Q: The target is bacterial molybdopterin-guanine dinucleotide biosynthesis protein A: METEAISIGVIMQCTPLSSRWQPFQWQPIEIVGQVGPAGAPHCLRSDPADTRWLFTGIDITLCSSEAEGYFLNISAPVPCWFVMWRIEDVDGAEIPVPKVVTLSYNEAARLMDGGERVDTLPVSDEILERLTAFTHDYYHPEPKRKHKKPSFEGGEGVDKMARAEGVKNGS

The starting minibinder is: MELPDLEDLSDSELNELFFRYLRRYRMLWRRYGDDGPPGARREAYEEFMENFARIKEEMLQRFAARR

Predicted starting complex, target first:
Amino acid sequence: METEAISIGVIMQCTPLSSRWQPFQWQPIEIVGQVGPAGAPHCLRSDPADTRWLFTGIDITLCSSEAEGYFLNISAPVPCWFVMWRIEDVDGAEIPVPKVVTLSYNEAARLMDGGERVDTLPVSDEILERLTAFTHDYYHPEPKRKHKKPSFEGGEGVDKMARAEGVKNGS
Amino acid sequence: MELPDLEDLSDSELNELFFRYLRRYRMLWRRYGDDGPPGARREAYEEFMENFARIKEEMLQRFAARR
Repeated sequence: METEAISIGVIMQCTPLSSRWQPFQWQPIEIVGQVGPAGAPHCLRSDPADTRWLFTGIDITLCSSEAEGYFLNISAPVPCWFVMWRIEDVDGAEIPVPKVVTLSYNEAARLMDGGERVDTLPVSDEILERLTAFTHDYYHPEPKRKHKKPSFEGGEGVDKMARAEGVKNGS
Repeated sequence: MELPDLEDLSDSELNELFFRYLRRYRMLWRRYGDDGPPGARREAYEEFMENFARIKEEMLQRFAARR
């Protein structure tokens, strides 16, 4: 089991919306590197119009068992981090806490299938190159026997999903 | 279109082919974004994308065979 650790922080943002039915939204806005050990979240900005919290000491271990999920990510039009988060009550406050951060498309899909909220953030060039190198080294398919070539579903489906999520969705 | 028969490639050869295509894809994305190249280069771009999709399918098929 070859692994590579990446130490990150996650910045969560709360902003007001002009919507009457949902006056606020929470979302991850940034992944930052080299931010020190885990601890209490840090309030970076307390402006009611733009409240920001930094969660530190999140360690991501690249695992060869997720190499297919990394392969799908690096080959997508817009490679990204997947951030699963939940609202948790901490000392009477509702705080959006990142629970899982992953670069594996398959792990993210499993989380979403389980009903979790998962958002995406762009990867930096540095992270993309590290993920690509890991995938190059550990995603070596070896056929046990030949299969019929699938029709266009695999490649075309991935492209359609990436376009829907990355370009036209929610912006 | 001028791809080798992908079934004839070793896992290592297929892996290297995929990463060569991925590198080119990223250069095209950086240069043209979602729109792709304009005009006369469009046909060559679409052939590249089709070939890239075929390479991705072969990679995924080999991994499915291990399940």

A: All structures and effects on binding here are a prediction model's presumably reasonable guesses, not measurements.

Q: What does D11->F + F63->L do to the binder?

A: It is predicted to weaken binding. In the starting design, binder D11 touches target P141, E142 and P143, while binder F63 rests against target Y139 and P141. The mutant has no reliable pose, and neither swap can be blamed alone.

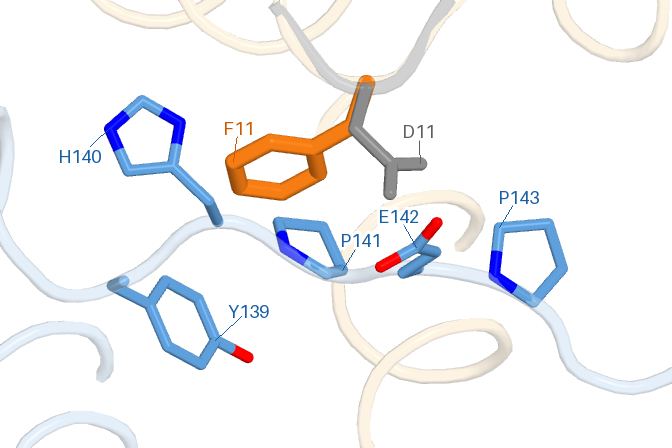
D11->F overlaid on the earlier pose, with the old side chain gray, the new one orange and target Y139 to P143 blue. Throughout, dashed lines are the polar contacts of just the one model drawn; a bond that most other predictions lack is treated as absent in the text.

Q: What about D11->K + L60->V?

A: This mutant ranks worse than the start. Lysine would remove the like-charge pairing with target E142, but valine shortens a side chain that meets target E68, F71 and L72. Lost packing may outweigh any charge benefit, though the placement is too uncertain to tell.

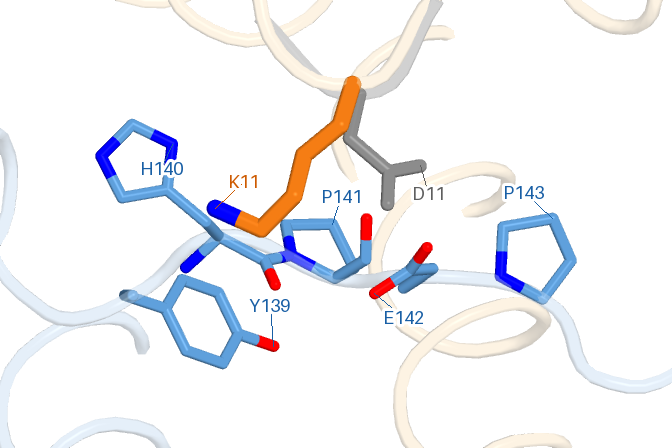
D11->K overlaid on the earlier pose, beside target Y139 to P143.

Q: And N15->R + E57->H?

A: A predicted gain, making this the current lead. On the binder's first helix, N15 hydrogen-bonds to the backbone of target Y139; the longer arginine instead bonds to the backbone of H136 and lies against H140. Binder position 57 has no steady contact either way, so arginine is the likelier contributor, although the pose also shifts, bringing binder F52 against target S75.

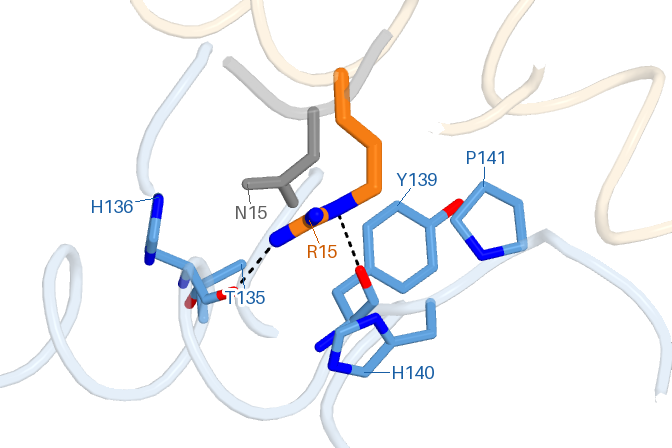
N15->R near target H136, Y139 and H140.

Q: How does R15->Y + K56->V compare?

A: It is far inferior by the score. The swaps remove the arginine's backbone bond and a second-helix lysine that lies against target F71 and hydrogen-bonds to S75. Valine's side chain cannot make that bond, and no dependable pose emerges.

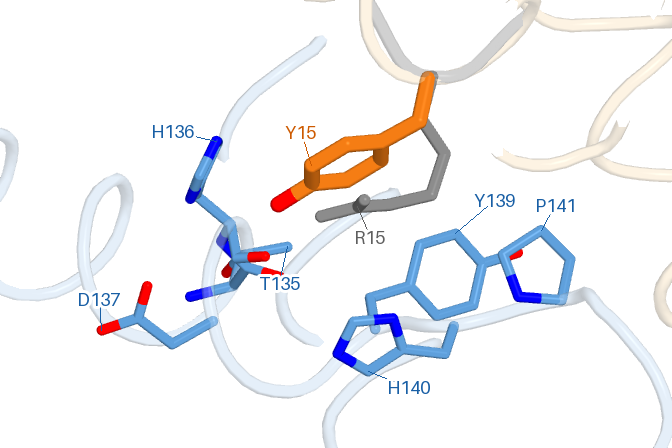
R15->Y overlaid on the earlier pose, near target H136, Y139 and H140.

Q: What happens with Y25->A + R66->S?

A: The pair is predicted to boost binding and is carried forward. Binder Y25 touches target P77, and binder R66 bonds to the backbone of target P141 and E142; neither small replacement keeps a steady contact. The binder shifts, however, and its W29 gains target S75 and A76. Trimming may let it settle more favorably.

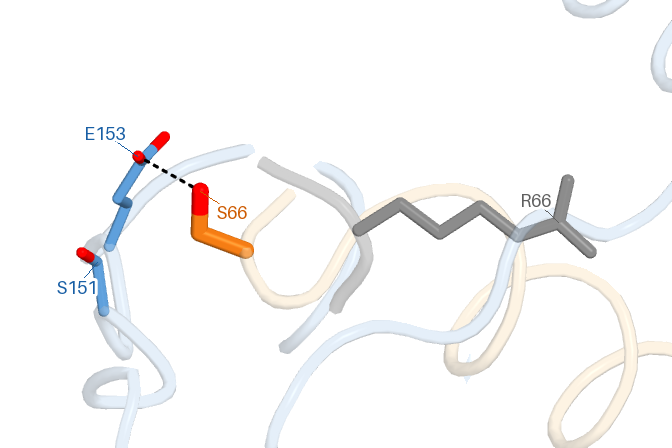
R66->S with target S151 and E153, the old binder overlaid on the new pose.

Q: What of R15->F + F18->L?

A: It ranks worse than the current lead. Binder F15 touches target H136, Y139 and H140 but cannot supply arginine's hydrogen bond. One helical turn along, leucine keeps the contact with target F71 and loses S75. Either loss could matter.

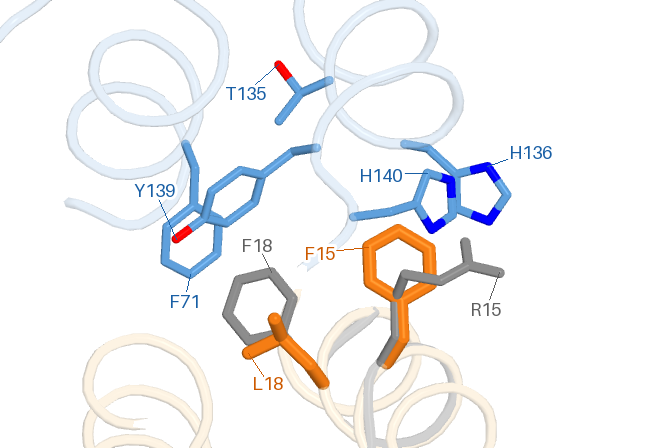
R15->F + F18->L in the new pose, near target F71, H136, Y139 and H140.

Q: How does E7->Q + S66->R fare?

A: It ranks about the same, so the current lead stays. Binder loop position 7 has no steady contact in this comparison. The restored arginine reaches target P141 and E142, suggesting that an added contact need not bring an advantage.

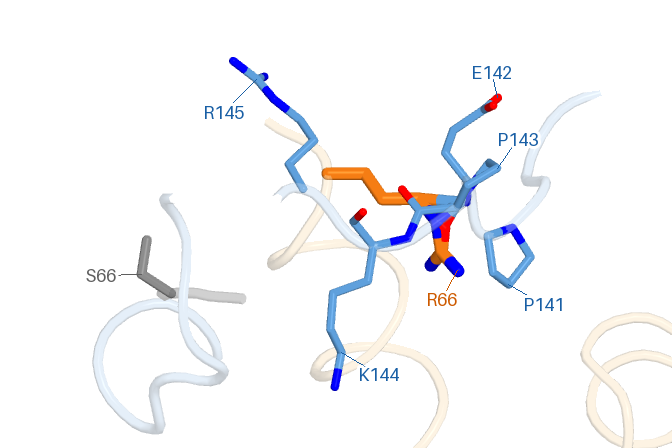
S66->R in the new pose, beside target P141 to R145.

Q: And W29->H + L60->E?

A: This is predicted to diminish binding. Binder W29 covers target S75, A76 and P77, while binder L60 meets target E68, F71 and L72. Neither replacement holds those contacts. Histidine offers less surface, and glutamate probably suits a greasy patch beside an acid poorly.

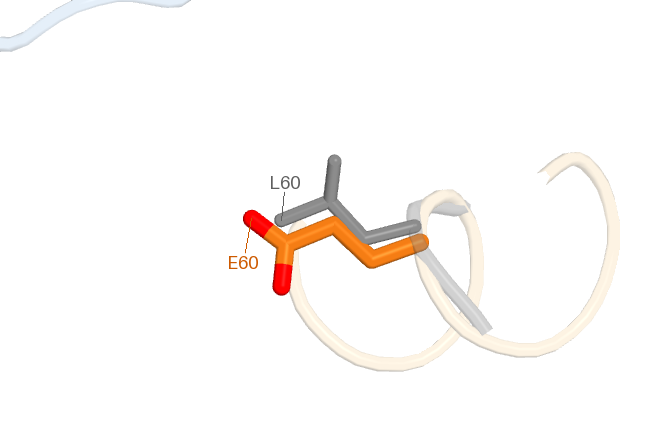
L60->E in the new pose, with no target residue near enough to draw.

Q: What comes of L6->N + M59->W?

A: A large predicted loss. Binder loop position 6 has no steady contact, and tryptophan at 59 touches target F71 and Y139 just as methionine does, so the local contacts don't explain it. The pose does move, parting binder L60 from target E68 and binder F63 from target Y139, but other contacts form.

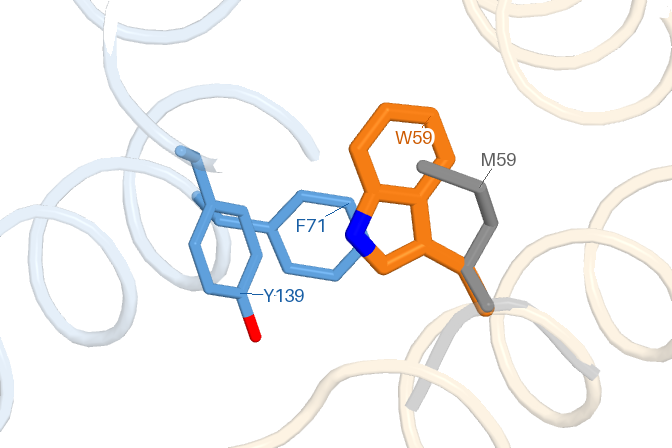
M59->W in the new pose, beside target F71 and Y139.

Q: How about R26->M + F63->V?

A: It ranks far worse. Binder R26 hydrogen-bonds to target T132 and the backbone of I74 while leaning on L128; methionine cannot donate those bonds. Valine also has less reach than binder F63, which spans target Y139, H140 and P141. Without a trustworthy pose, both explanations remain inferences.

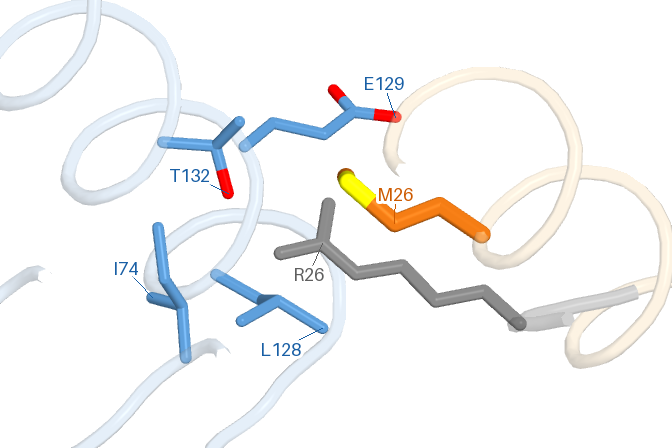
R26->M among target I74, L128, E129 and T132.

Q: Where does D34->E + F63->N land?

A: It is superior by the score and becomes the current lead. Binder loop residue 34 touches target P77 as either acid. Asparagine at 63 keeps target Y139 and P141 but gives up H140, so an aromatic ring seems unnecessary there. The pose shifts, and the contacts offer no clear reason for the gain.

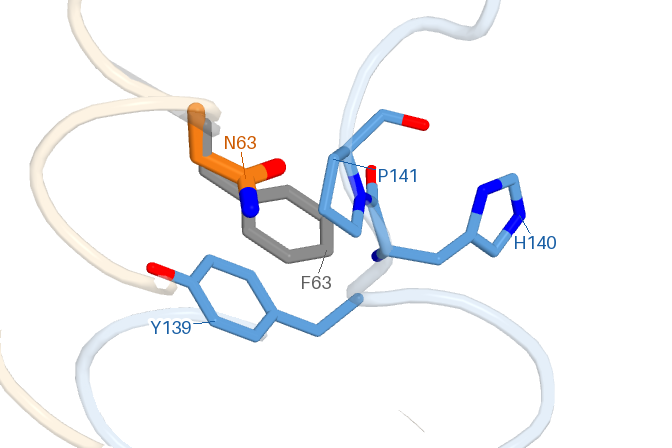
F63->N in the new pose, beside target Y139, H140 and P141.

Q: What does W29->H + N63->D do?

A: It is predicted to weaken binding greatly. Histidine again lets go of target S75, A76 and P77. Aspartate hydrogen-bonds to target Y139 but loses P141 and puts a negative charge near E68, so repulsion may compound the lost packing.

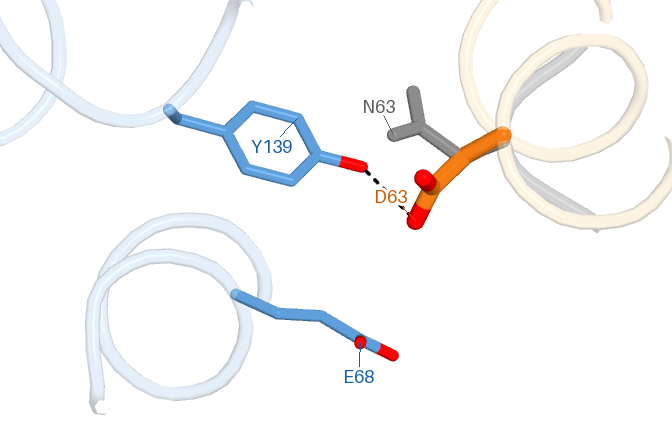
N63->D in the new pose, with target E68 and Y139.

Q: And M1->L + R54->H?

A: The ranking is essentially unchanged, and neither swap is kept. Neither position steadily touches the target, before or after. Elsewhere, binder F19 gains target I74, while binder R67 loses its salt bridge to target E68.

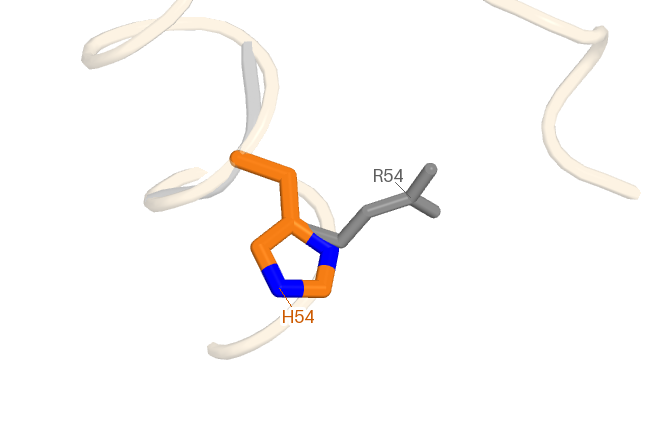
R54->H in the new pose, with no target residue close enough to show.

Q: How does F19->V + R30->I rank?

A: Far worse than the current lead. On the first helix, binder F19 lies against target T132 and H136, and binder R30 forms a salt bridge with target D125. The mutant cannot be placed reliably. Losing the ring and the charge could explain this, and both replacements are beta-branched, which helices tend to disfavor.

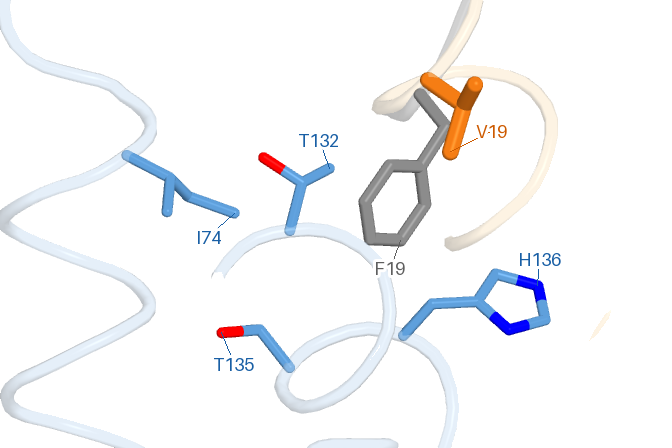
F19->V overlaid on the earlier pose, near target I74, T132, T135 and H136.

Q: What about L22->G + R26->W?

A: Binding is predicted to diminish sharply. Both original residues engage target I74, leucine through packing and arginine through a bond to its backbone. Glycine removes a side chain and may loosen the helix, while tryptophan probably cannot bridge target I74 and T132 as arginine does. The resulting pose is uncertain.

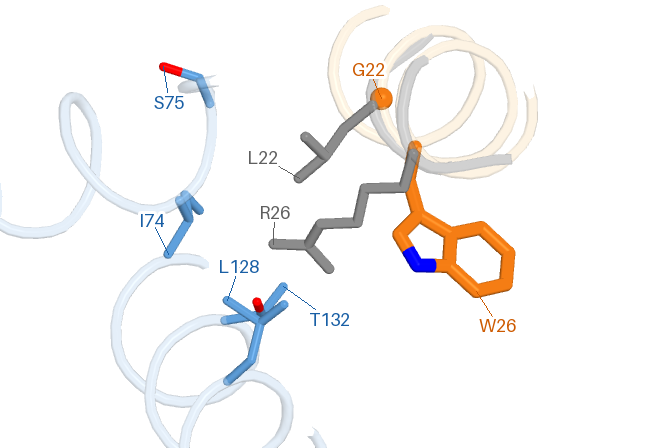
L22->G + R26->W overlaid on the earlier pose, near target I74, S75, L128 and T132.

Q: And R26->V + R54->N?

A: This mutant is far inferior by the score and has no convincing pose. Binder R54 makes no steady contact and tolerates histidine, so suspicion falls on position 26. Valine, like methionine and tryptophan, lacks the arginine tip that can donate hydrogen bonds in several directions.

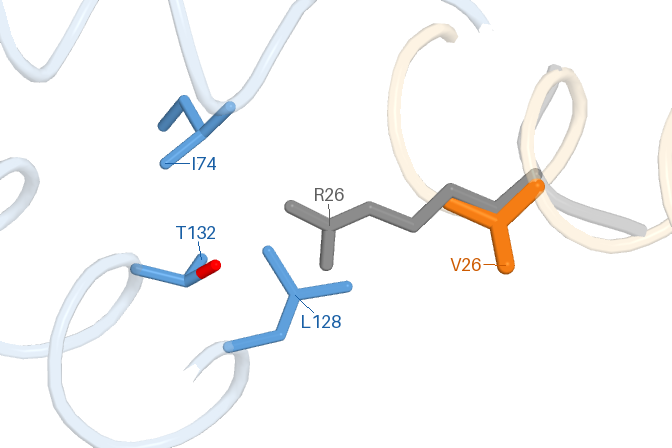
R26->V overlaid on the earlier pose, near target I74, L128 and T132.

Q: What happens with W29->H + R30->A?

A: It brings a large predicted loss. Histidine only grazes target P77, where tryptophan covers S75 through P77, and alanine gives up the salt bridge to target D125. Binder E34 also slips off target P77. The effects of these neighboring swaps cannot be separated.

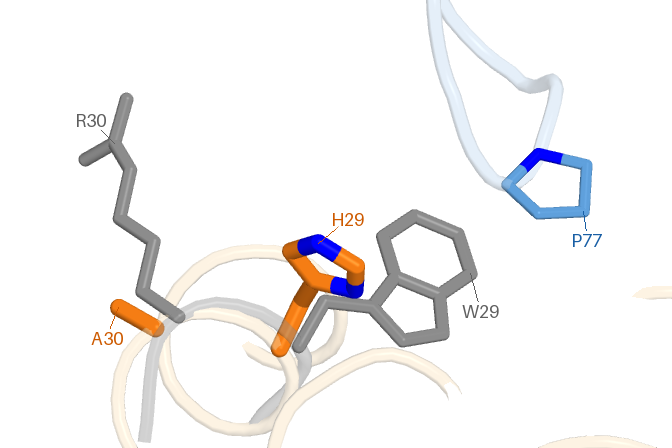
W29->H + R30->A in the new pose, with target P77.

Q: How does W29->K + F48->W fare?

A: It ranks far worse. Lysine trades tryptophan's broad packing for a hydrogen bond to the backbone of target P77, while the new tryptophan on the second helix finds no steady contact. The shifted binder also loses its salt bridges to target D125 and E68. The new bond apparently cannot compensate.

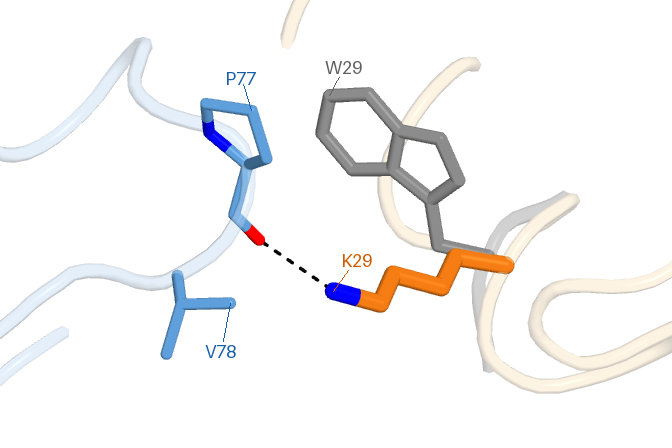
W29->K in the new pose, beside target P77 and V78.

Q: Which design ranks highest overall?

A: The one carrying N15->R + Y25->A + D34->E + E57->H + F63->N + R66->S, which ranks far better than the start and has a confidently predicted interface: MELPDLEDLSDSELRELFFRYLRRARMLWRRYGEDGPPGARREAYEEFMENFARIKHEMLQRNAASR

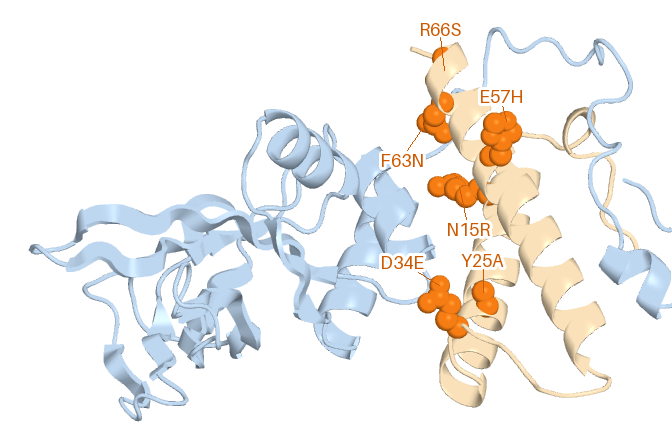
The whole complex, with the target pale blue, the binder pale orange and side chains that differ from the start as orange spheres.

Q: What does this target want from a binder?

A: The predictions favor hydrophobic packing flanked by long, positively charged side chains, though paired swaps leave individual contributions uncertain. On the binder's first helix, that means F18 against target F71 and S75, F19 against target T132 and H136, L22 against target I74, and the broad ring of W29 over target S75 to P77. Arginine is favored at binder position 15 for the backbone of target H136, at 26 for target I74 and T132, and at 30 for target D125.

On the second helix, the predictions favor the aliphatic reach of binder K56, M59 and L60 around target F71, with neutral asparagine at 63 beside target Y139 and P141. Binder positions 25 and 66 can stay small. Mutants rank worse when they replace the three arginines, shrink the first helix's rings at 18, 19 or 29, add bulk at 59, or put an acid at 60 or 63, near target E68.